# Side-chain swaps in a nanobody against KhpA

The target was the bacterial RNA-binding protein KhpA.

Target sequence: MTQTVQATLEKLVKALVEHPEEVVITPIEGDGTVVFEVQVNPEDSGKIIGKKGRTINALRTIIRSSANTGTKKVIMELVG

Starting nanobody, numbered sequentially along the chain: EVQLVESGGGLVQPGRSLTLSCAASGFTFSDYFMGWYRQAPGKQRELVAAIFELILYYADSVKGRFTISRDNAKNSIYLQMNSLRPEDTALYYCARISEDGPYNADVWGQGTQVTVSS

Structure prediction before any mutation:
């Protein structure tokens, strides 16, 4: 489940940025929470923060849906 | 009328903690990315952390030390600042982030001063 969510997040984040080759997603598992730490090119942070539209809504949906399958809460953390 | 009001700043010693709060009014709070920005003297204002639902952002310089959180029922965001360093000294602003990216907020608070000094 973590791997499937990670792959989907990676695909969506890469679709939002100008430097998809610099996207790295690292899962950090804790009690009750998995945090997907997302690294992007510093110029690409703004392609995600504040965005509206189909791709960001898909990110929100994946994160919300993953939280309720008897598993950990999913958080996406972008680092710039 | 749209307003953002920050609180919680102060003078603290290096290594200590502070919590900043920001109360919002006048808009549908849950629809927006909200952020904490800071500006040190002589420097450009920079985005420190941002939050929308379960999507978070942290500047590299604060990752692991600062935690942003959000309570939509209270129309508020918070910044927990741990392990404070002198270079964290700045005027801290709460902001509503615009679609133009993290450097372009469309609503700003007045700011709350954080000073980290021996």
């Amino acid at each position: 489940m973590t791997q499937t969510v990670q792959a989907t997040l990676e695909k969506l984040v890469k679709a939002l940025v100008e430097h998809p080759e610099e996207v790295v997603i690292t899962p950090i598992e804790g009690d009750g929470t998995v945090v997907f730490e997302v690294q992007v090119n510093p110029e690409d942070s703004g392609k995600i923060i504040g965005k509206k539209g189909r791709t960001i809504n898909a990110l929100r949906t994946i994160i919300r849906s993953s939280a309720n399958t008897g598993t950990k809460k999913v958080i996406m953390e972008l680092v710039g | 009328e749209v307003q953002l009001v920050e609180s919680g700043g102060g003078l603290v010693q290096p290594g200590r903690s502070l919590t900043l709060s920001c109360a919002a009014s006048g808009f549908t709070f849950s629809d927006y990315f909200m952020g904490w920005y800071r500006q040190a003297p002589g420097k450009q204002r920079e985005l420190v952390a941002a939050i929308f639902e379960l999507i978070l952002y942290y500047a590299d310089s604060v990752k692991g030390r600062f935690t942003i959180s959000r309570d939509n029922a209270k129309n508020s965001i918070y910044l927990q600042m741990n392990s404070l360093r002198p270079e964290d000294t700045a005027l801290y602003y709460c902001a509503r982030i615009s679609e133009d990216g993290p450097y372009n907020a469309d609503v700003w608070g007045q700011g709350t001063q954080v000073t980290v000094s021996s």

All structures and effects on binding described here were predicted by computation, and none was measured.

1. The first mutant combined F52T and Y58R in CDR2. F52 lay against target R60, while Y58 touched target E77 and made backbone hydrogen bonds with L78 and G80. Predicted affinity fell sharply relative to the starting template, and no reliable binding pose emerged. The loss of either aromatic ring could have been responsible.

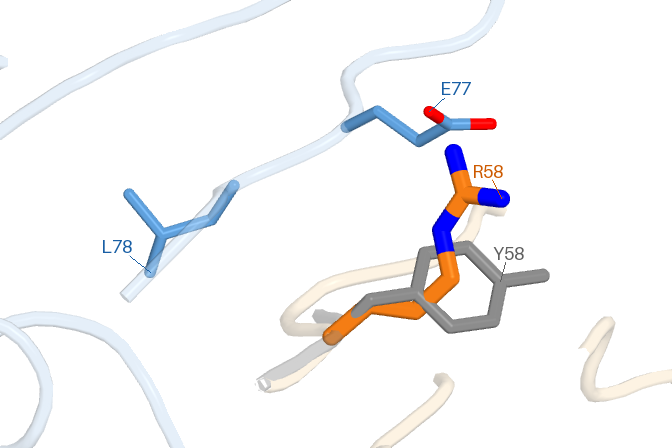
Y58R overlaid on the template's pose near target E77 and L78, with the old side chain gray, the new one orange and target residues blue. Each close-up shows one of several predicted models, with close polar atoms joined by dashes; some don't hold up in repeat predictions, and the text doesn't count them.

2. I97V and P102K changed two CDR3 residues, which touched target I49 and G46, respectively. Computed binding went down steeply, leaving the nanobody's placement uncertain. Trimming a hydrophobic side chain and exchanging a rigid proline for a charged residue came together, so this mutant could not separate their effects.

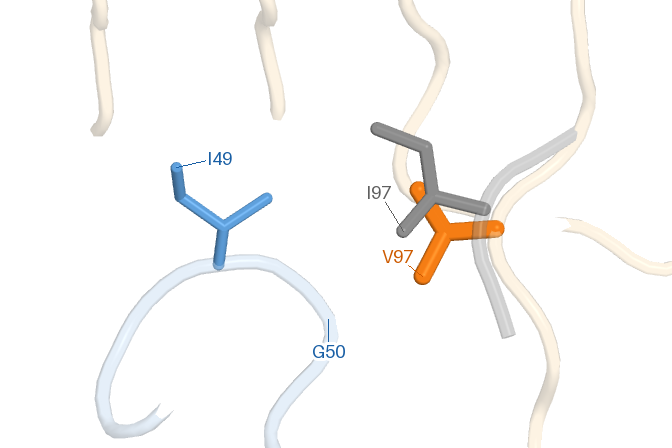
I97V overlaid on the template's pose near target I49 and G50.

3. I55Q replaced a CDR2 isoleucine that rested on I63 in a target helix. Predicted binding was greatly reduced, with no dependable model of the complex. A polar amide was probably a poor partner for this hydrophobic surface.

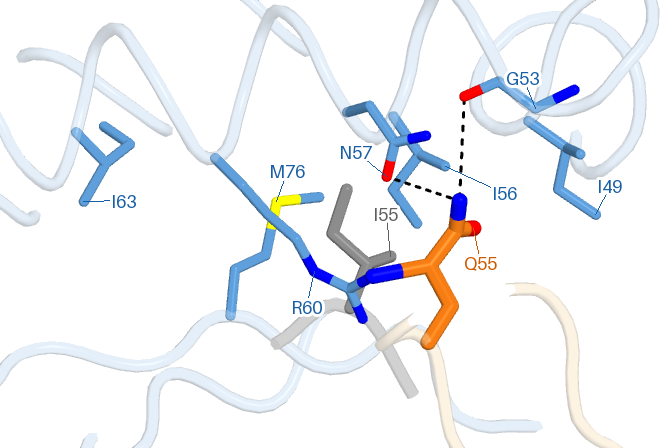
I55Q with target residues including I56, R60, I63 and M76.

4. Y57I altered the CDR2 tyrosine that contacted target I49, L78 and G80. The modelled interaction got much weaker, and the pose became uncertain. A shorter, branched side chain may have been unable to span the target's loop and strand as the ring had.

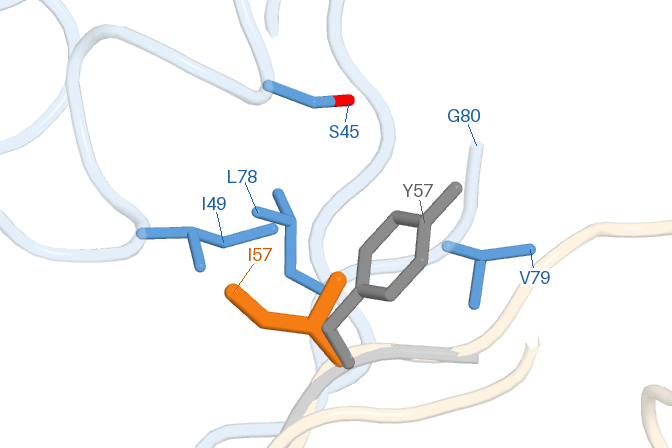
Y57I overlaid on the template's pose near target I49, L78 and G80.

5. F52D put an acid in place of the ring lying against target R60. Predicted binding was essentially unchanged, and the template was kept. D52 formed a salt bridge with R60, and binder I55 reached target M76, but binder E53 lost its own bridge to R60 and binder L47 left target I49. The gains and losses apparently cancelled.

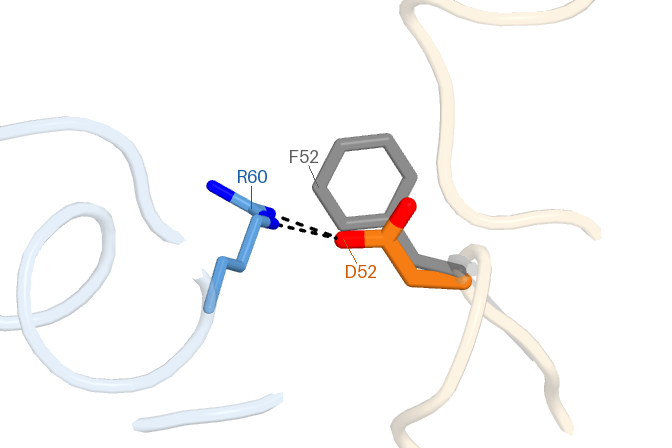
F52D beside target R60.

6. E53Y and A59T were paired in CDR2, where E53 formed a salt bridge with target R60 and A59 only grazed target G80. Predicted affinity was far lower, and no convincing pose was found. Losing the charge pair was a plausible cause, although the threonine may also have contributed.

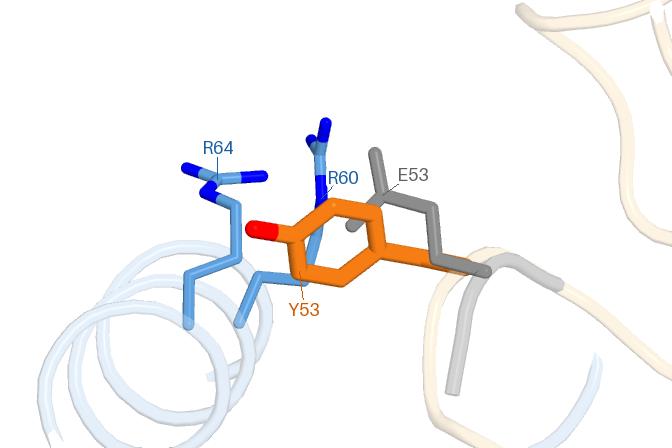
E53Y overlaid on the template's pose near target R60 and R64.

7. F33M changed the CDR1 residue that covered target loop residues I49 and G50. Computed binding went far down, without a well-defined complex. Methionine is also hydrophobic, so the fit to this loop probably depended on more than greasiness.

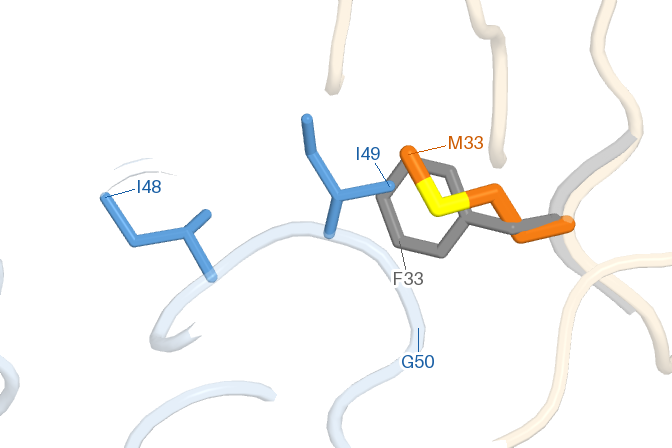
F33M overlaid on the template's pose near target I48, I49 and G50.

8. F33S was combined with the CDR2 swap L54V. F33 sat on target I49 and G50, while L54 touched target I63, K73 and I75 and hydrogen-bonded to M76 through the backbone. Predicted affinity fell steeply, and the nanobody could not be placed reliably. Both swaps shortened side chains, and either might have left a gap.

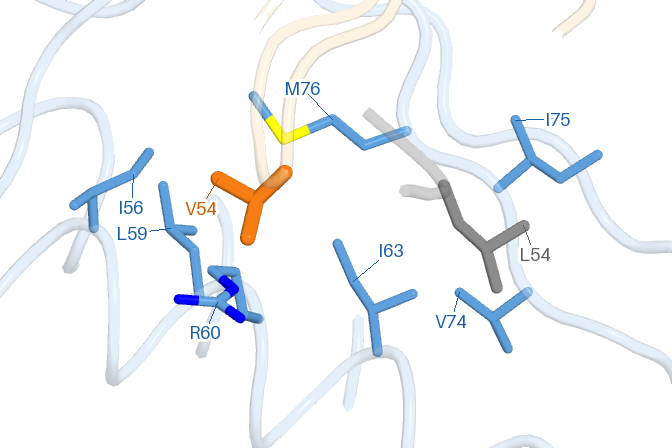
L54V overlaid on the template's pose near target I63, I75 and M76.

9. L56G and Y58F altered residues whose backbones paired with the target strand at M76, L78 and G80. Both also touched target E77, and L56 reached I75. The modelled interaction became much weaker, with no trustworthy pose. Glycine may have loosened the pairing by adding flexibility, though the missing tyrosine hydroxyl could also have mattered.

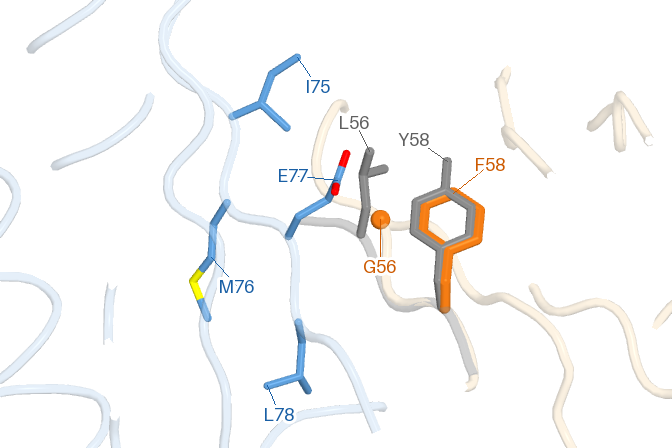
L56G and Y58F overlaid on the template's pose along target I75 to L78.

10. L56F and Y57V came next. L56 lay against target I75 and E77, and Y57 against target I49, L78 and G80. Predicted binding was severely reduced, and the complex was poorly defined. As in mutant 4, a branched side chain may have been too short at position 57, but the added bulk at 56 was not tested alone.

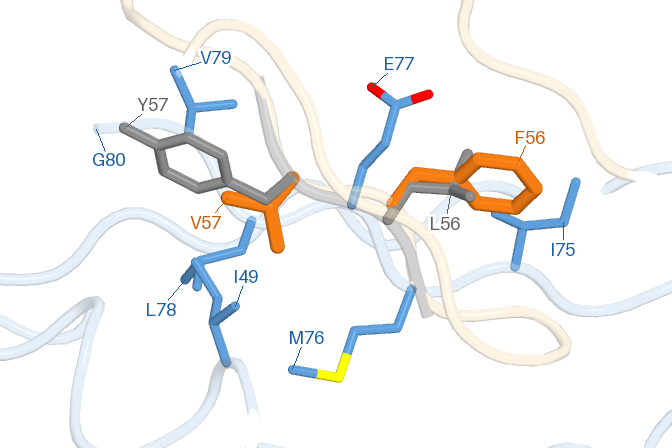
L56F and Y57V overlaid on the template's pose near target I49 and I75 to G80.

11. I97V alone removed one carbon from the CDR3 side chain touching target I49. Predicted affinity rose, and this mutant became the template. V97 only brushed target I49 and G50, and binder E53 packed less closely against target R60, so the contacts did not explain the gain. The drop in mutant 2 presumably involved P102K, alone or in that combination.

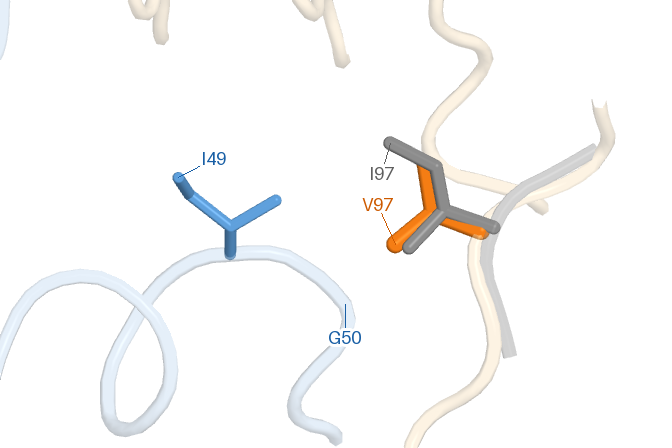
I97V beside target I49 and G50.

12. L54E introduced a charge where leucine touched target I63, K73 and I75 and made a backbone hydrogen bond with M76. Computed binding went up substantially, and the swap joined the template. E54 kept the I63 contact and backbone bond while forming a salt bridge with target R64. Binder F33 and F52 now reached target I56, and binder I55 reached L59, although binder L47 and L56 left target I49 and I75, respectively. Charge pairing and closer packing on the helix probably outweighed those losses.

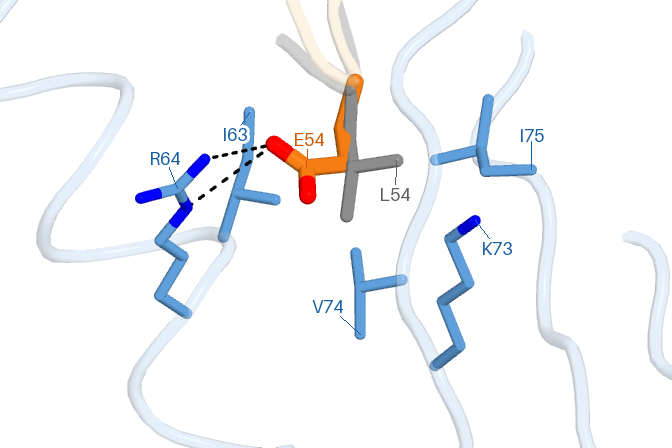
L54E among target I63, R64, K73 and I75.

13. F33H replaced the ring that now contacted target I49, G50 and I56. Predicted affinity was much lower, and no reliable pose remained. The smaller, more polar histidine may have sacrificed packing without gaining a useful hydrogen bond.

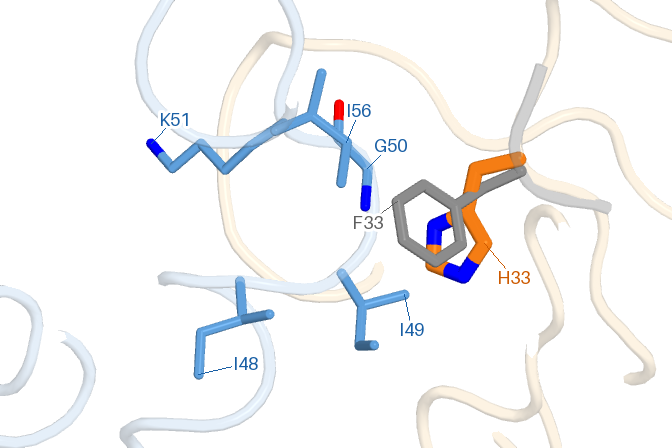
F33H overlaid on the template's pose near target I49, G50 and I56.

14. E54Y exchanged the glutamate that touched target I63 and paired with R64 for an aromatic residue. The modelled interaction got far weaker. Y54 contacted target I63 and K73 and kept the backbone bond to M76, but the salt bridge vanished, along with the helix contacts gained in mutant 12. This suggested that charge served the position better than bulk.

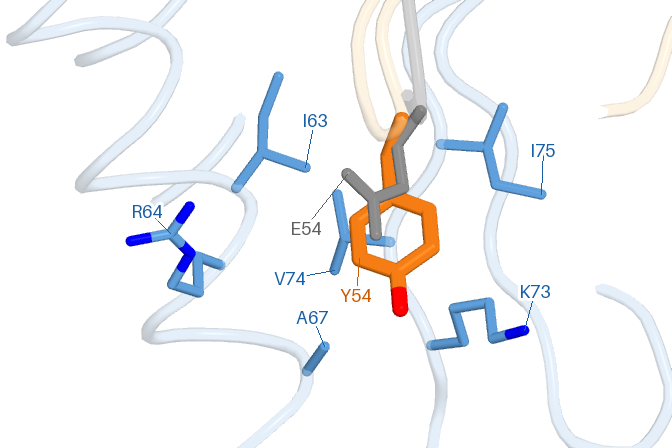
E54Y among target I63, R64, K73 and I75.

15. F33Y and Y57F added a hydroxyl to one ring and removed it from another. F33 touched target I49, G50 and I56, and Y57 touched target S45, I49 and L78. Predicted binding was reduced. Y33 hydrogen-bonded to the backbone of target I48 but lost I56, while F57 traded target S45 for G80. Binder F52 and I55 also lost helix contacts, a possible cause that could not be assigned to either swap.

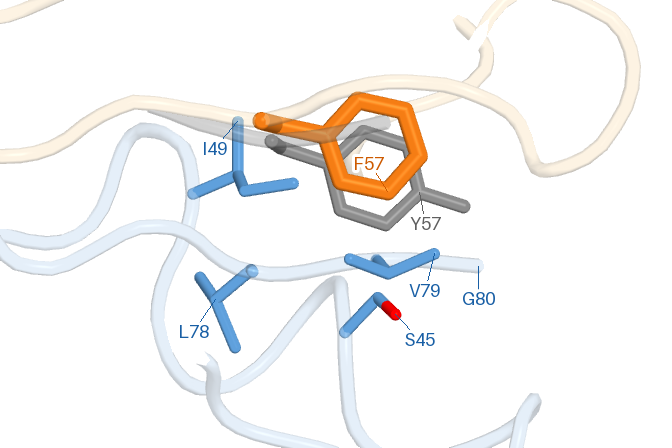
Y57F near target S45, I49, L78 and G80.

16. L56V shortened a residue that rested on target E77 and made backbone bonds with M76 and L78. Computed binding went down. Valine, usually comfortable in strands, retained these interactions, and binder I55 gained a contact with target M76. The contacts offered no clear reason for the decline.

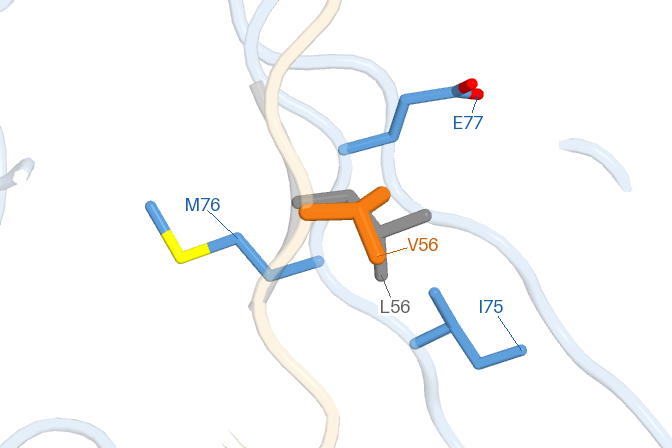
L56V beside target I75, M76 and E77.

17. I55L was paired with A59G. I55 nestled against target I56, L59 and I63, whereas A59 scarcely reached target G80. Predicted affinity fell a long way, and the pose was uncertain. Leucine's different branching may have fitted the helix poorly, or glycine may have loosened the end of CDR2.

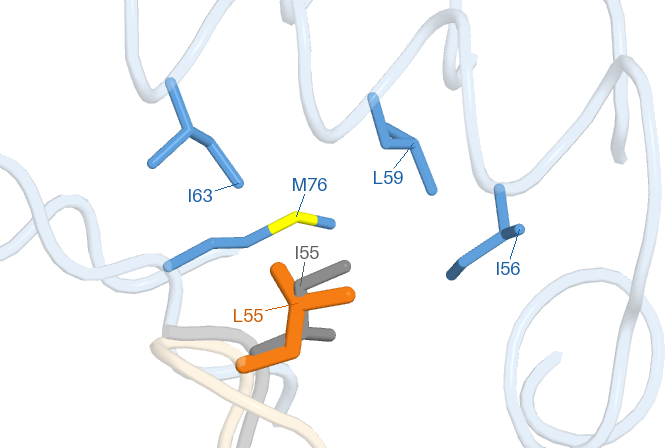
I55L overlaid on the template's pose near target I56, L59, I63 and M76.

18. P102K and Y103M changed two CDR3 residues that had no consistent target contact in the template. Predicted binding was improved, and both swaps were carried forward. M103 settled against target S45 and G46, K102 found no lasting partner, and binder E53 regained its packing on target R60. Flexible methionine may have extended the interface, but neither swap was tested alone.

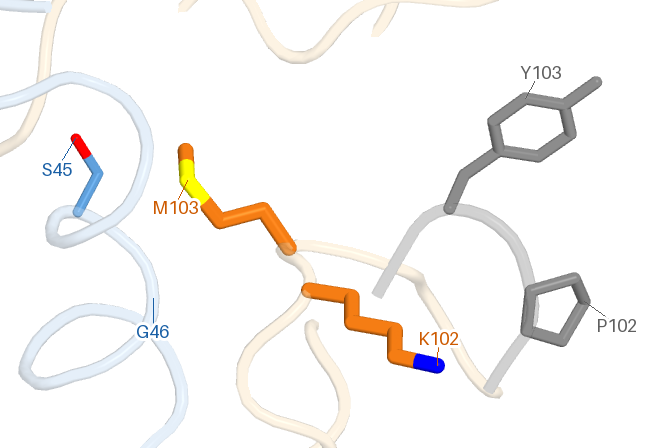
Y103M and P102K near target S45 and G46, with the earlier binder overlaid on the mutant's pose.

19. F33E and Y57F altered two rings that shared target I49, with F33 also touching G50 and I56, and Y57 touching L78 and G80. Predicted affinity was lower. E33 kept I49 and hydrogen-bonded to the G50 backbone, and F57 retained the tyrosine's contacts. Among other shifts, binder positions 33 and 52 both lost target I56, and binder Y32 left target K52. Poorer helix packing may have been the cost, although Y57F, shared with mutant 15, could have contributed.

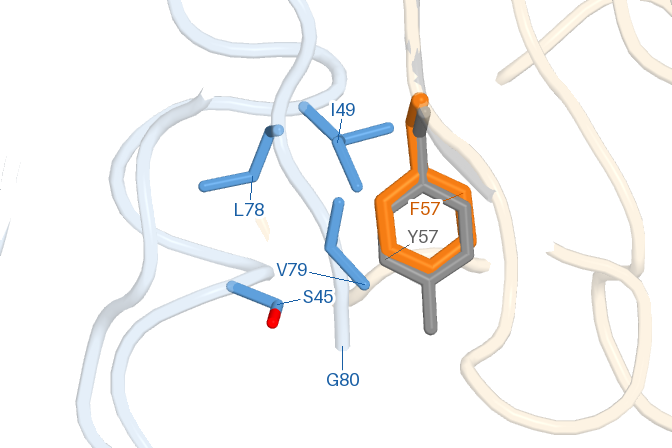
Y57F near target I49, L78 and G80.

The best design overall was mutant 18, which carried L54E, I97V, P102K and Y103M and had far higher predicted affinity than the starting nanobody.

Final sequence: EVQLVESGGGLVQPGRSLTLSCAASGFTFSDYFMGWYRQAPGKQRELVAAIFEEILYYADSVKGRFTISRDNAKNSIYLQMNSLRPEDTALYYCARVSEDGKMNADVWGQGTQVTVSS

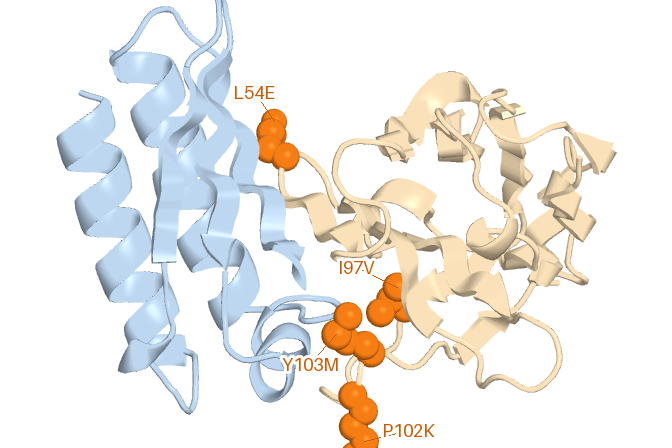
The whole final complex, with the target pale blue, the binder pale orange and side chains that differ from the start as orange spheres.

The predictions favored a binder whose CDR2 ran alongside the target strand, with the backbones of binder residues 54, 56, 58 and 60 hydrogen-bonded to target M76, L78 and G80. Within that stretch, they favored isoleucine at 55 against the hydrophobic helix face, leucine over valine at 56, and tyrosine at 57 between loop and strand. Acidic side chains suited the region near target R60 and R64. Glutamate was the best residue tried at binder position 54, although in the final model E53 formed the salt bridges to both arginines. Around target I49 and G50, the preferred binder residues were phenylalanine at 33 and valine at 97, with M103, introduced alongside K102, covering target S45 and G46.

The swaps to avoid, on these predictions, were a polar amide at 55, a short branched side chain at 57, a bulky neutral residue in place of E54, and the replacements tried for F33. Mutants that gained a hydrogen bond at 33 while losing packing on the target helix still had lower predicted affinity.